Mutating an antibody Fv against a Methanoplanus pathogenicity locus protein

The site posed a problem of mixed chemistry: its helices and adjoining loops placed aromatic side chains among acidic and basic ones, so a binder had to cover nonpolar surface while accommodating charges of both signs. The target was the pathogenicity locus protein of Methanoplanus sp. FWC-SCC4, possibly a single domain of it. All structures and binding changes described here were computed, and none was measured in the laboratory.

Target sequence: MELTDIPGVGRTIAADLREAGYSSVSDLKGEVPEDIFFKINYLHRGNVHRSFLYVLRSAVYYADNIESRCLDPELLQWWKWMDG

Starting Fv: VH: DVQLQESGPSLVKPSQTLSLTCSVTGDSDTEDQWSWIRKFPGNRLEYMGYVFDEDYTSYNPSLKSRISITRDTSKNQYYLDLNSVTTEDTATYYCANRFFFYWGQGTLVTVSA VL: DIVLTQSPATLSVTPGNSVSLSCRASQSIRDYVHWYQQKSHESPRLLIKYANYPDSGIPSRFRGRGRGTRFRLSINSVETEDFGMYFCQQIRGRHRTFGGGTKLEIK

A model of the two together, with the target as the first chain:
Amino acid sequence: MELTDIPGVGRTIAADLREAGYSSVSDLKGEVPEDIFFKINYLHRGNVHRSFLYVLRSAVYYADNIESRCLDPELLQWWKWMDG
Amino acid sequence: DVQLQESGPSLVKPSQTLSLTCSVTGDSDTEDQWSWIRKFPGNRLEYMGYVFDEDYTSYNPSLKSRISITRDTSKNQYYLDLNSVTTEDTATYYCANRFFFYWGQGTLVTVSA
Amino acid sequence: DIVLTQSPATLSVTPGNSVSLSCRASQSIRDYVHWYQQKSHESPRLLIKYANYPDSGIPSRFRGRGRGTRFRLSINSVETEDFGMYFCQQIRGRHRTFGGGTKLEIK
Repeated sequence: MELTDIPGVGRTIAADLREAGYSSVSDLKGEVPEDIFFKINYLHRGNVHRSFLYVLRSAVYYADNIESRCLDPELLQWWKWMDG
Repeated sequence: DVQLQESGPSLVKPSQTLSLTCSVTGDSDTEDQWSWIRKFPGNRLEYMGYVFDEDYTSYNPSLKSRISITRDTSKNQYYLDLNSVTTEDTATYYCANRFFFYWGQGTLVTVSA
Repeated sequence: DIVLTQSPATLSVTPGNSVSLSCRASQSIRDYVHWYQQKSHESPRLLIKYANYPDSGIPSRFRGRGRGTRFRLSINSVETEDFGMYFCQQIRGRHRTFGGGTKLEIK
């Protein structure tokens, strides 16, 4: 599965993920979204918008659940993962 | 610059709860993650857990039944509670931010009858 | 749990010589390794982030390498201020662990 198969992950976000060492959907399974965000933010010298964290939360949810086919479509929308 | 300072009792009796406070000054970013780490006699370091925001904590599995890490953003303080302590919990306790750029100076807590 | 094994436990060196400290993970952690220095009576100091990125202000004689399960910290031309404990830490996933440390001491 390609990173761009994940809802909300386009070519730019996929490139950021590859730079951080995440090349496939399976690479995201069991990961901590905040840790990925901080690594990418470090690599970009603090120039990463917070909405990227919300996309990462949704992307890890997708990666954790895609093989079991137990996906909630509402949780594929990154704004459902905003703080709170 | 960010400064972190641990505070709390230096002596706790077995079976009691160890409660420590980390006070953060000089930093403006409330989005950071705040961690607790301890160093045992013999120089072994153990990561205890972190809090990112009020909805997001992560704990060392070996401590998960006994540990709580919380925050009060209005005071810029972060708290460690470790329940049911034993003498094996004697250690120097540190708070640190998630990137581990900033560490407190550490506070020694002895668990003794 | 991911276990980090640091070797050697103690390394004696004459200032001016170079050393390499080893950290081995029980399973792949990609490049999610930090290295710390801790001198007596001080808090740990971050040296290297993500296996090979020096923290701000770290002397160029400190270099990190590795990925997967094998990581090294190199110190070129050890200076007297470099003696102390060195720890690796894995930061992959929610559970994090430290290695047991290497003591760098004067020969």

Residues were numbered sequentially along each chain, not by an antibody scheme. Each step was compared with the parent sequence, the best design up to that point.

Step 1 combined heavy F52->L, heavy R98->F and light R92->N. Heavy F52 had rested on target E34, heavy R98 had paired with target D35 and lain against F38, and light R92 had paired with target E31. With these mutations, the binder was expected to bind far less tightly. No reliable pose emerged. Removing two salt bridges and an aromatic contact together may have been too much, but no single mutation could be blamed.

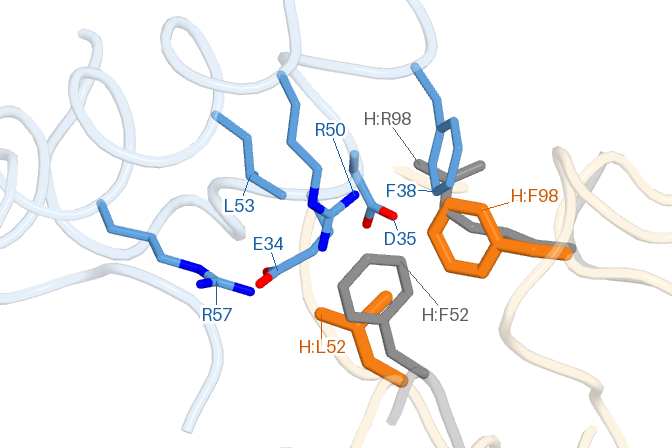
Heavy R98->F and F52->L laid onto the parent pose near target E34, D35, F38 and R50, with old side chains gray, new ones orange and target residues blue. Only one of the repeated predictions is pictured each time, with dashes for its possible hydrogen bonds; the description keeps to bonds found in a majority of the models.

Step 2 made light Y53->E, replacing a CDR-L2 ring that lay against target Y42 and L43. There was reason to expect binding that was neither stronger nor weaker, and the parent sequence was retained. The glutamate only grazed Y42, while heavy D32 replaced heavy E31 as the partner of target R50. The tyrosine's packing therefore appeared dispensable.

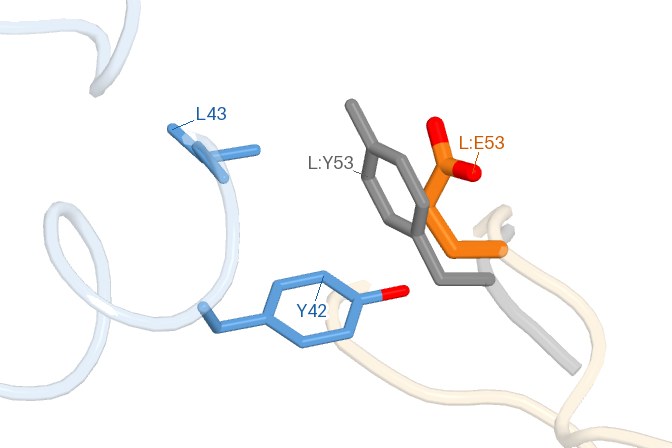
Light Y53->E beside target Y42 and L43.

Step 3 made light Y32->W in CDR-L1, where the tyrosine had hydrogen-bonded to target Y22 and packed against Y22 and K39. Under this mutation, the interface was predicted to become much weaker. The variant could not be placed with confidence. Tryptophan is bulkier and lacks the phenolic hydroxyl, so it probably could not reproduce the tyrosine's fit.

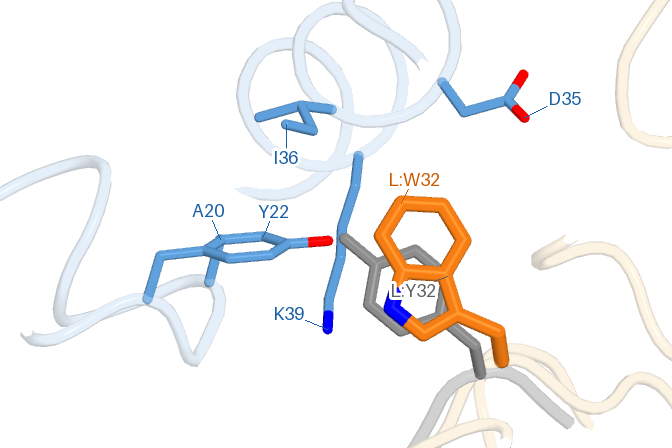
Light Y32->W among target Y22, D35, I36 and K39.

Step 4 made heavy R98->I in CDR-H3, removing the arginine that contacted target D35 and F38. The binder was expected to bind more tightly, and this variant became the parent sequence. Isoleucine still touched F38, heavy F52 gained packing on target F37 and R50, and heavy E31 lost its hold on R50. A compact nonpolar residue may have let the heavy chain settle better around F38, outweighing the lost salt bridge.

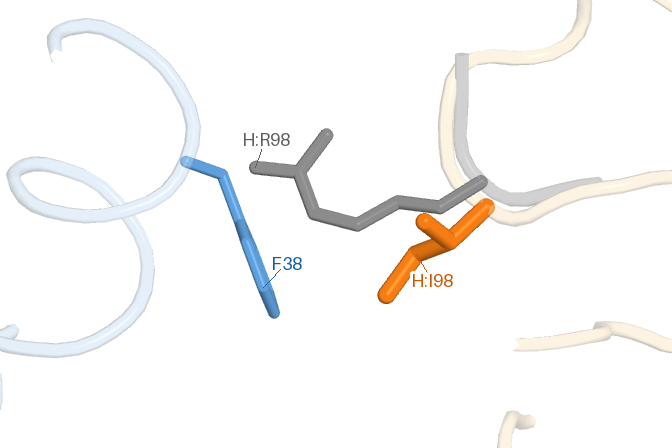
Heavy R98->I beside target F38, with the old binder laid onto the new pose.

Step 5 combined heavy F99->N with light P54->R and D55->E. Heavy F99 had packed against target F38 and N41, whereas neither light residue had a steady contact. There was reason to expect stronger binding, and all three mutations were carried forward. Light E55 hydrogen-bonded to target Y42 and heavy Q33 gained packing on F38, while heavy N99 and light R54 made no lasting contact. Glutamate's extra reach was a plausible contributor, though it was not tested alone.

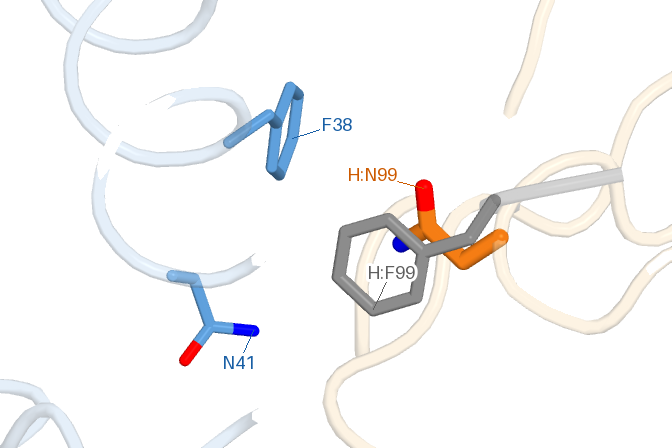
Heavy F99->N near target F38 and N41.

Step 6 made heavy D55->T in CDR-H2. The aspartate had formed a salt bridge with target R50 while pressing against the like-charged D83. Under this mutation, the interface was predicted to become weaker. Threonine only brushed D83, and heavy D53 now lay near that acid. The mutation thus seemed to sacrifice a favorable pairing without ending the repulsion.

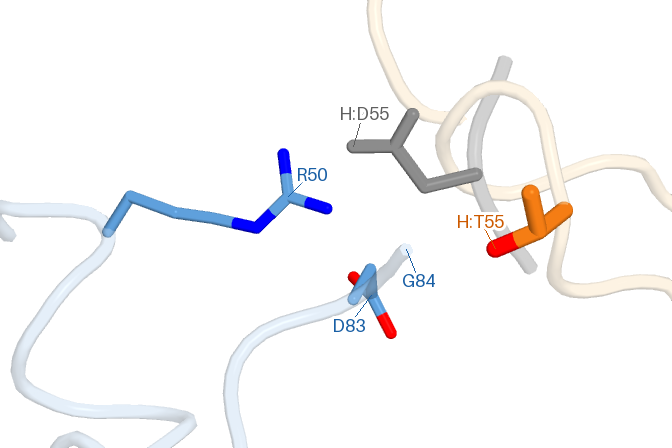
Heavy D55->T near target R50, D83 and G84.

Step 7 combined heavy F52->W with light Y50->F and Y53->T. Heavy F52 had contacted target F37, F38, R50 and L53. Light Y50 had packed on target K39 and Y42 and hydrogen-bonded to the K39 backbone, and light Y53 had touched Y42 and L43. The binder was expected to bind far less tightly. Heavy W52 and light F50 kept their packing partners, but the backbone hydrogen bond was gone, light T53 had no steady contact, and light R96 lost its salt bridge to target D35. The missing polar contacts may have mattered, although the three effects could not be separated.

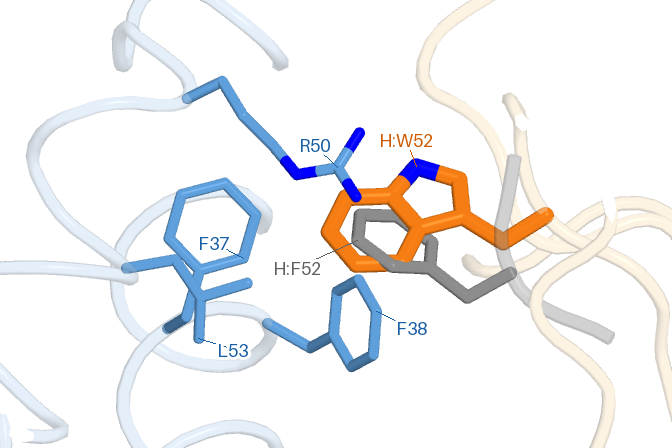
Heavy F52->W against target F37, F38, R50 and L53.

Step 8 made heavy F52->I alone, at the same CDR-H2 position facing target F37, F38, R50 and L53. There was reason to expect much weaker binding. Isoleucine retained only a faint contact with F38, and added packing there by heavy I98 evidently did not compensate. The patch appeared to need the reach and flat shape of a ring, not merely a hydrophobic residue.

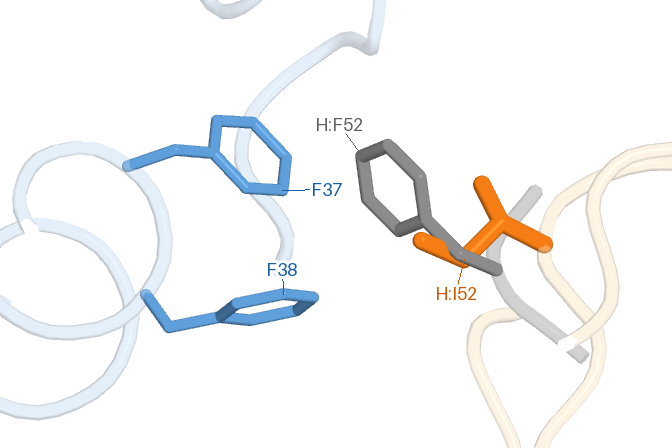
Heavy F52->I near target F37 and F38, with the old binder laid onto the new pose.

Step 9 made light I91->S in CDR-L3, where isoleucine had scarcely touched target D35. Under this mutation, the interface was predicted to become stronger, and the parent sequence was updated. Serine was equally marginal, but heavy E31 regained its salt bridge to target R50 and light E55 packed on target Y42. Heavy D53 replaced heavy D55 near target D83. Local contacts did not explain the gain, which may have been indirect.

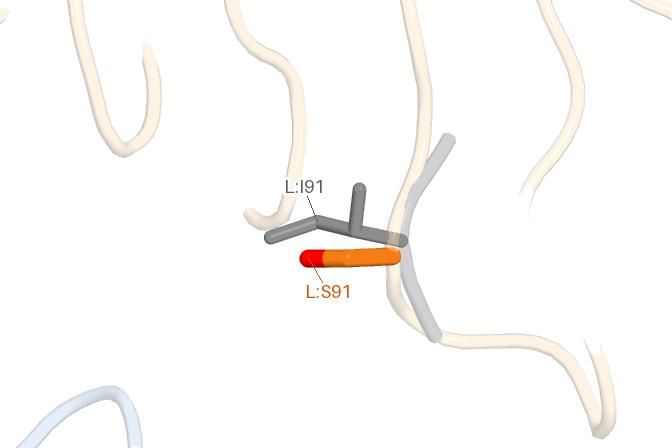
Light I91->S, with no target residue close enough to be drawn.

Step 10 combined heavy F52->L, D53->S and S58->K with light Y32->W. Heavy F52 had covered the target F38 patch, heavy D53 had paired with target R50 near D83, and heavy S58 had no steady contact. Light Y32 had touched target Y22, D35 and K39. The binder was expected to bind far less tightly. Heavy L52 kept only F38, heavy S53 grazed R50, heavy K58 remained unengaged, and light W32 lost Y22. Step 3 suggested that the tryptophan could account for much of the loss.

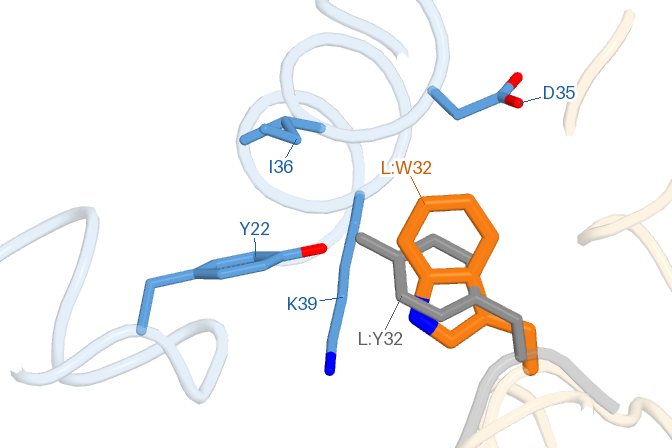
Light Y32->W near target Y22, D35, I36 and K39.

Step 11 combined heavy E31->N and F101->E with light V33->L and G93->R. Heavy E31 had packed on target F37 and paired with R50, light G93 had barely reached target D35, and the other two had no steady contact. There was reason to expect stronger binding, and all four mutations entered the parent sequence. Heavy N31 hydrogen-bonded to target N41, R50 and the V48 backbone, and heavy D29 engaged target G46 and N47. Light R93 paired with target E31 and hydrogen-bonded to the G30 backbone and, through its own backbone, to D35. Heavy E101 and light L33 stayed out of contact. The two new polar networks probably contributed, since an amide can both donate and accept hydrogen bonds and arginine complements an acidic edge, but neither was isolated.

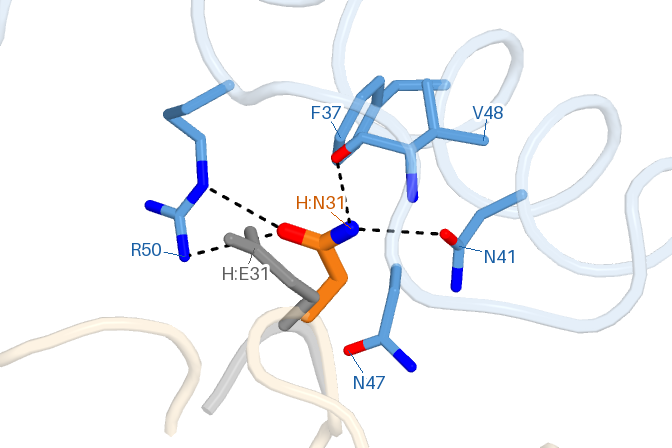
Heavy E31->N among target F37, N41, N47, V48 and R50.

Step 12 made light K49->F at a framework position that packed on target Y42. Under this mutation, the interface was predicted to become much weaker. Phenylalanine still touched Y42, but light Y53 and E55 stopped packing there, and light Y50 lost its hydrogen bond to the target K39 backbone. A rigid ring apparently displaced neighbors that the flexible lysine had accommodated.

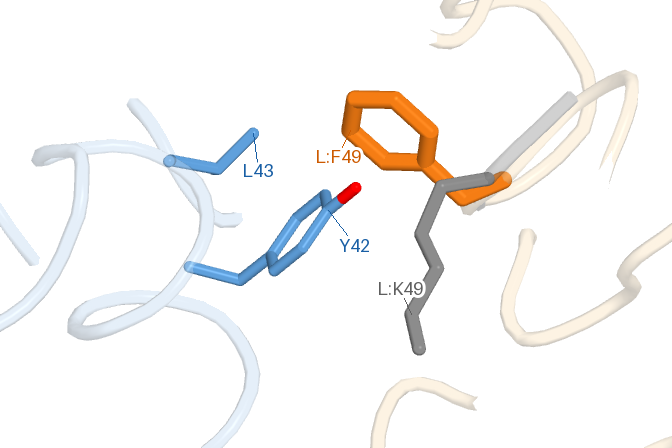
Light K49->F beside target Y42 and L43.

Step 13 combined heavy F52->L and F100->L with light Y53->R. These residues had contacted, respectively, target F38, R50 and L53; target R45 and G46; and target Y42 and L43. The binder was expected to bind less tightly. Heavy L52 lost L53, heavy L100 had no steady contact, light R53 kept only L43, and heavy D29 released target N41 and N47. Given step 2, the two shortened heavy-chain residues were the likelier causes.

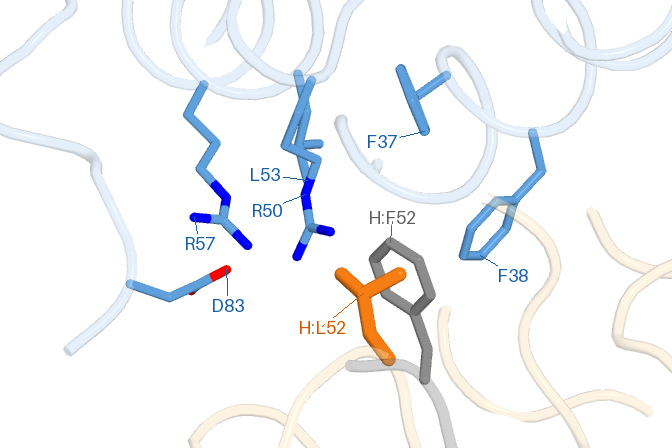
Heavy F52->L near target F37, F38, R50 and L53.

Step 14 combined heavy D29->L with light Y32->Q and Y53->I. Heavy D29 had hydrogen-bonded to target N41 and the N47 backbone, light Y32 had touched target Y22, D35 and K39, and light Y53 had touched target Y42 and L43. There was reason to expect much weaker binding. Heavy L29 disengaged, heavy T30 lost backbone hydrogen bonds to target N47 and R50, and both light replacements made only glancing contacts. Leucine cannot sustain a polar network and glutamine offers no ring, so either may have contributed.

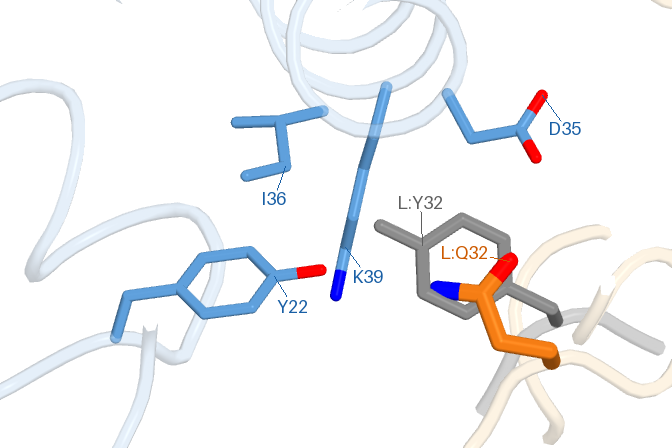
Light Y32->Q near target Y22, D35, I36 and K39.

Step 15 made light R30->Y in CDR-L1, where arginine had hydrogen-bonded to the target G21 backbone and lain along Y22. Under this mutation, the interface was predicted to become much weaker. Tyrosine only skimmed target Y22 and E31, and hydrogen bonds from light R93, light R94 and heavy Y56 were lost. The long, hydrogen-donating arginine probably anchored this edge of the interface.

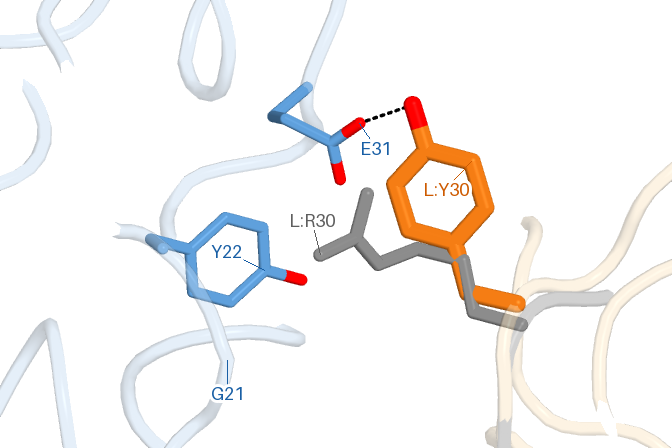
Light R30->Y near target G21, Y22 and E31.

The best design was that of step 11, with a confidently modelled interface and far stronger predicted binding than the start. It carried heavy E31->N, R98->I, F99->N and F101->E, and light V33->L, P54->R, D55->E, I91->S and G93->R.

Best Fv: VH: DVQLQESGPSLVKPSQTLSLTCSVTGDSDTNDQWSWIRKFPGNRLEYMGYVFDEDYTSYNPSLKSRISITRDTSKNQYYLDLNSVTTEDTATYYCANINFEYWGQGTLVTVSA VL: DIVLTQSPATLSVTPGNSVSLSCRASQSIRDYLHWYQQKSHESPRLLIKYANYRESGIPSRFRGRGRGTRFRLSINSVETEDFGMYFCQQSRRRHRTFGGGTKLEIK

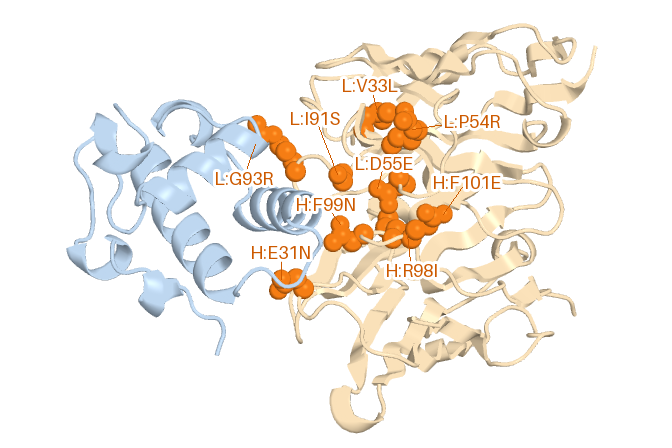
The whole final complex, with the target pale blue, the binder pale orange and side chains that differ from the start shown as orange spheres.

Overall, the predictions favored aromatic contacts bordered by specific polar ones. Single mutations supported phenylalanine at heavy 52 against target F38, R50 and L53, isoleucine over arginine at heavy 98, and a small serine at light 91. They also supported light R30 and Y32 around target Y22, a flexible light K49 beside target Y42, and an acid at heavy 55, which had paired with target R50.

Evidence from combined mutations and modelled contacts was less direct. It favored hydrogen-bonding residues at heavy 29 and 31 toward target N41, N47 and R50, a ring at heavy 100, light Y50 and E55 around target Y42, and arginines at light 92, 93 and 96 facing target E31 and D35. Light 53 tolerated glutamate without benefit. The changes to avoid were added bulk at light 32 or 49, aliphatic replacement of heavy F52, and removal of side chains that hydrogen-bonded to the target backbone.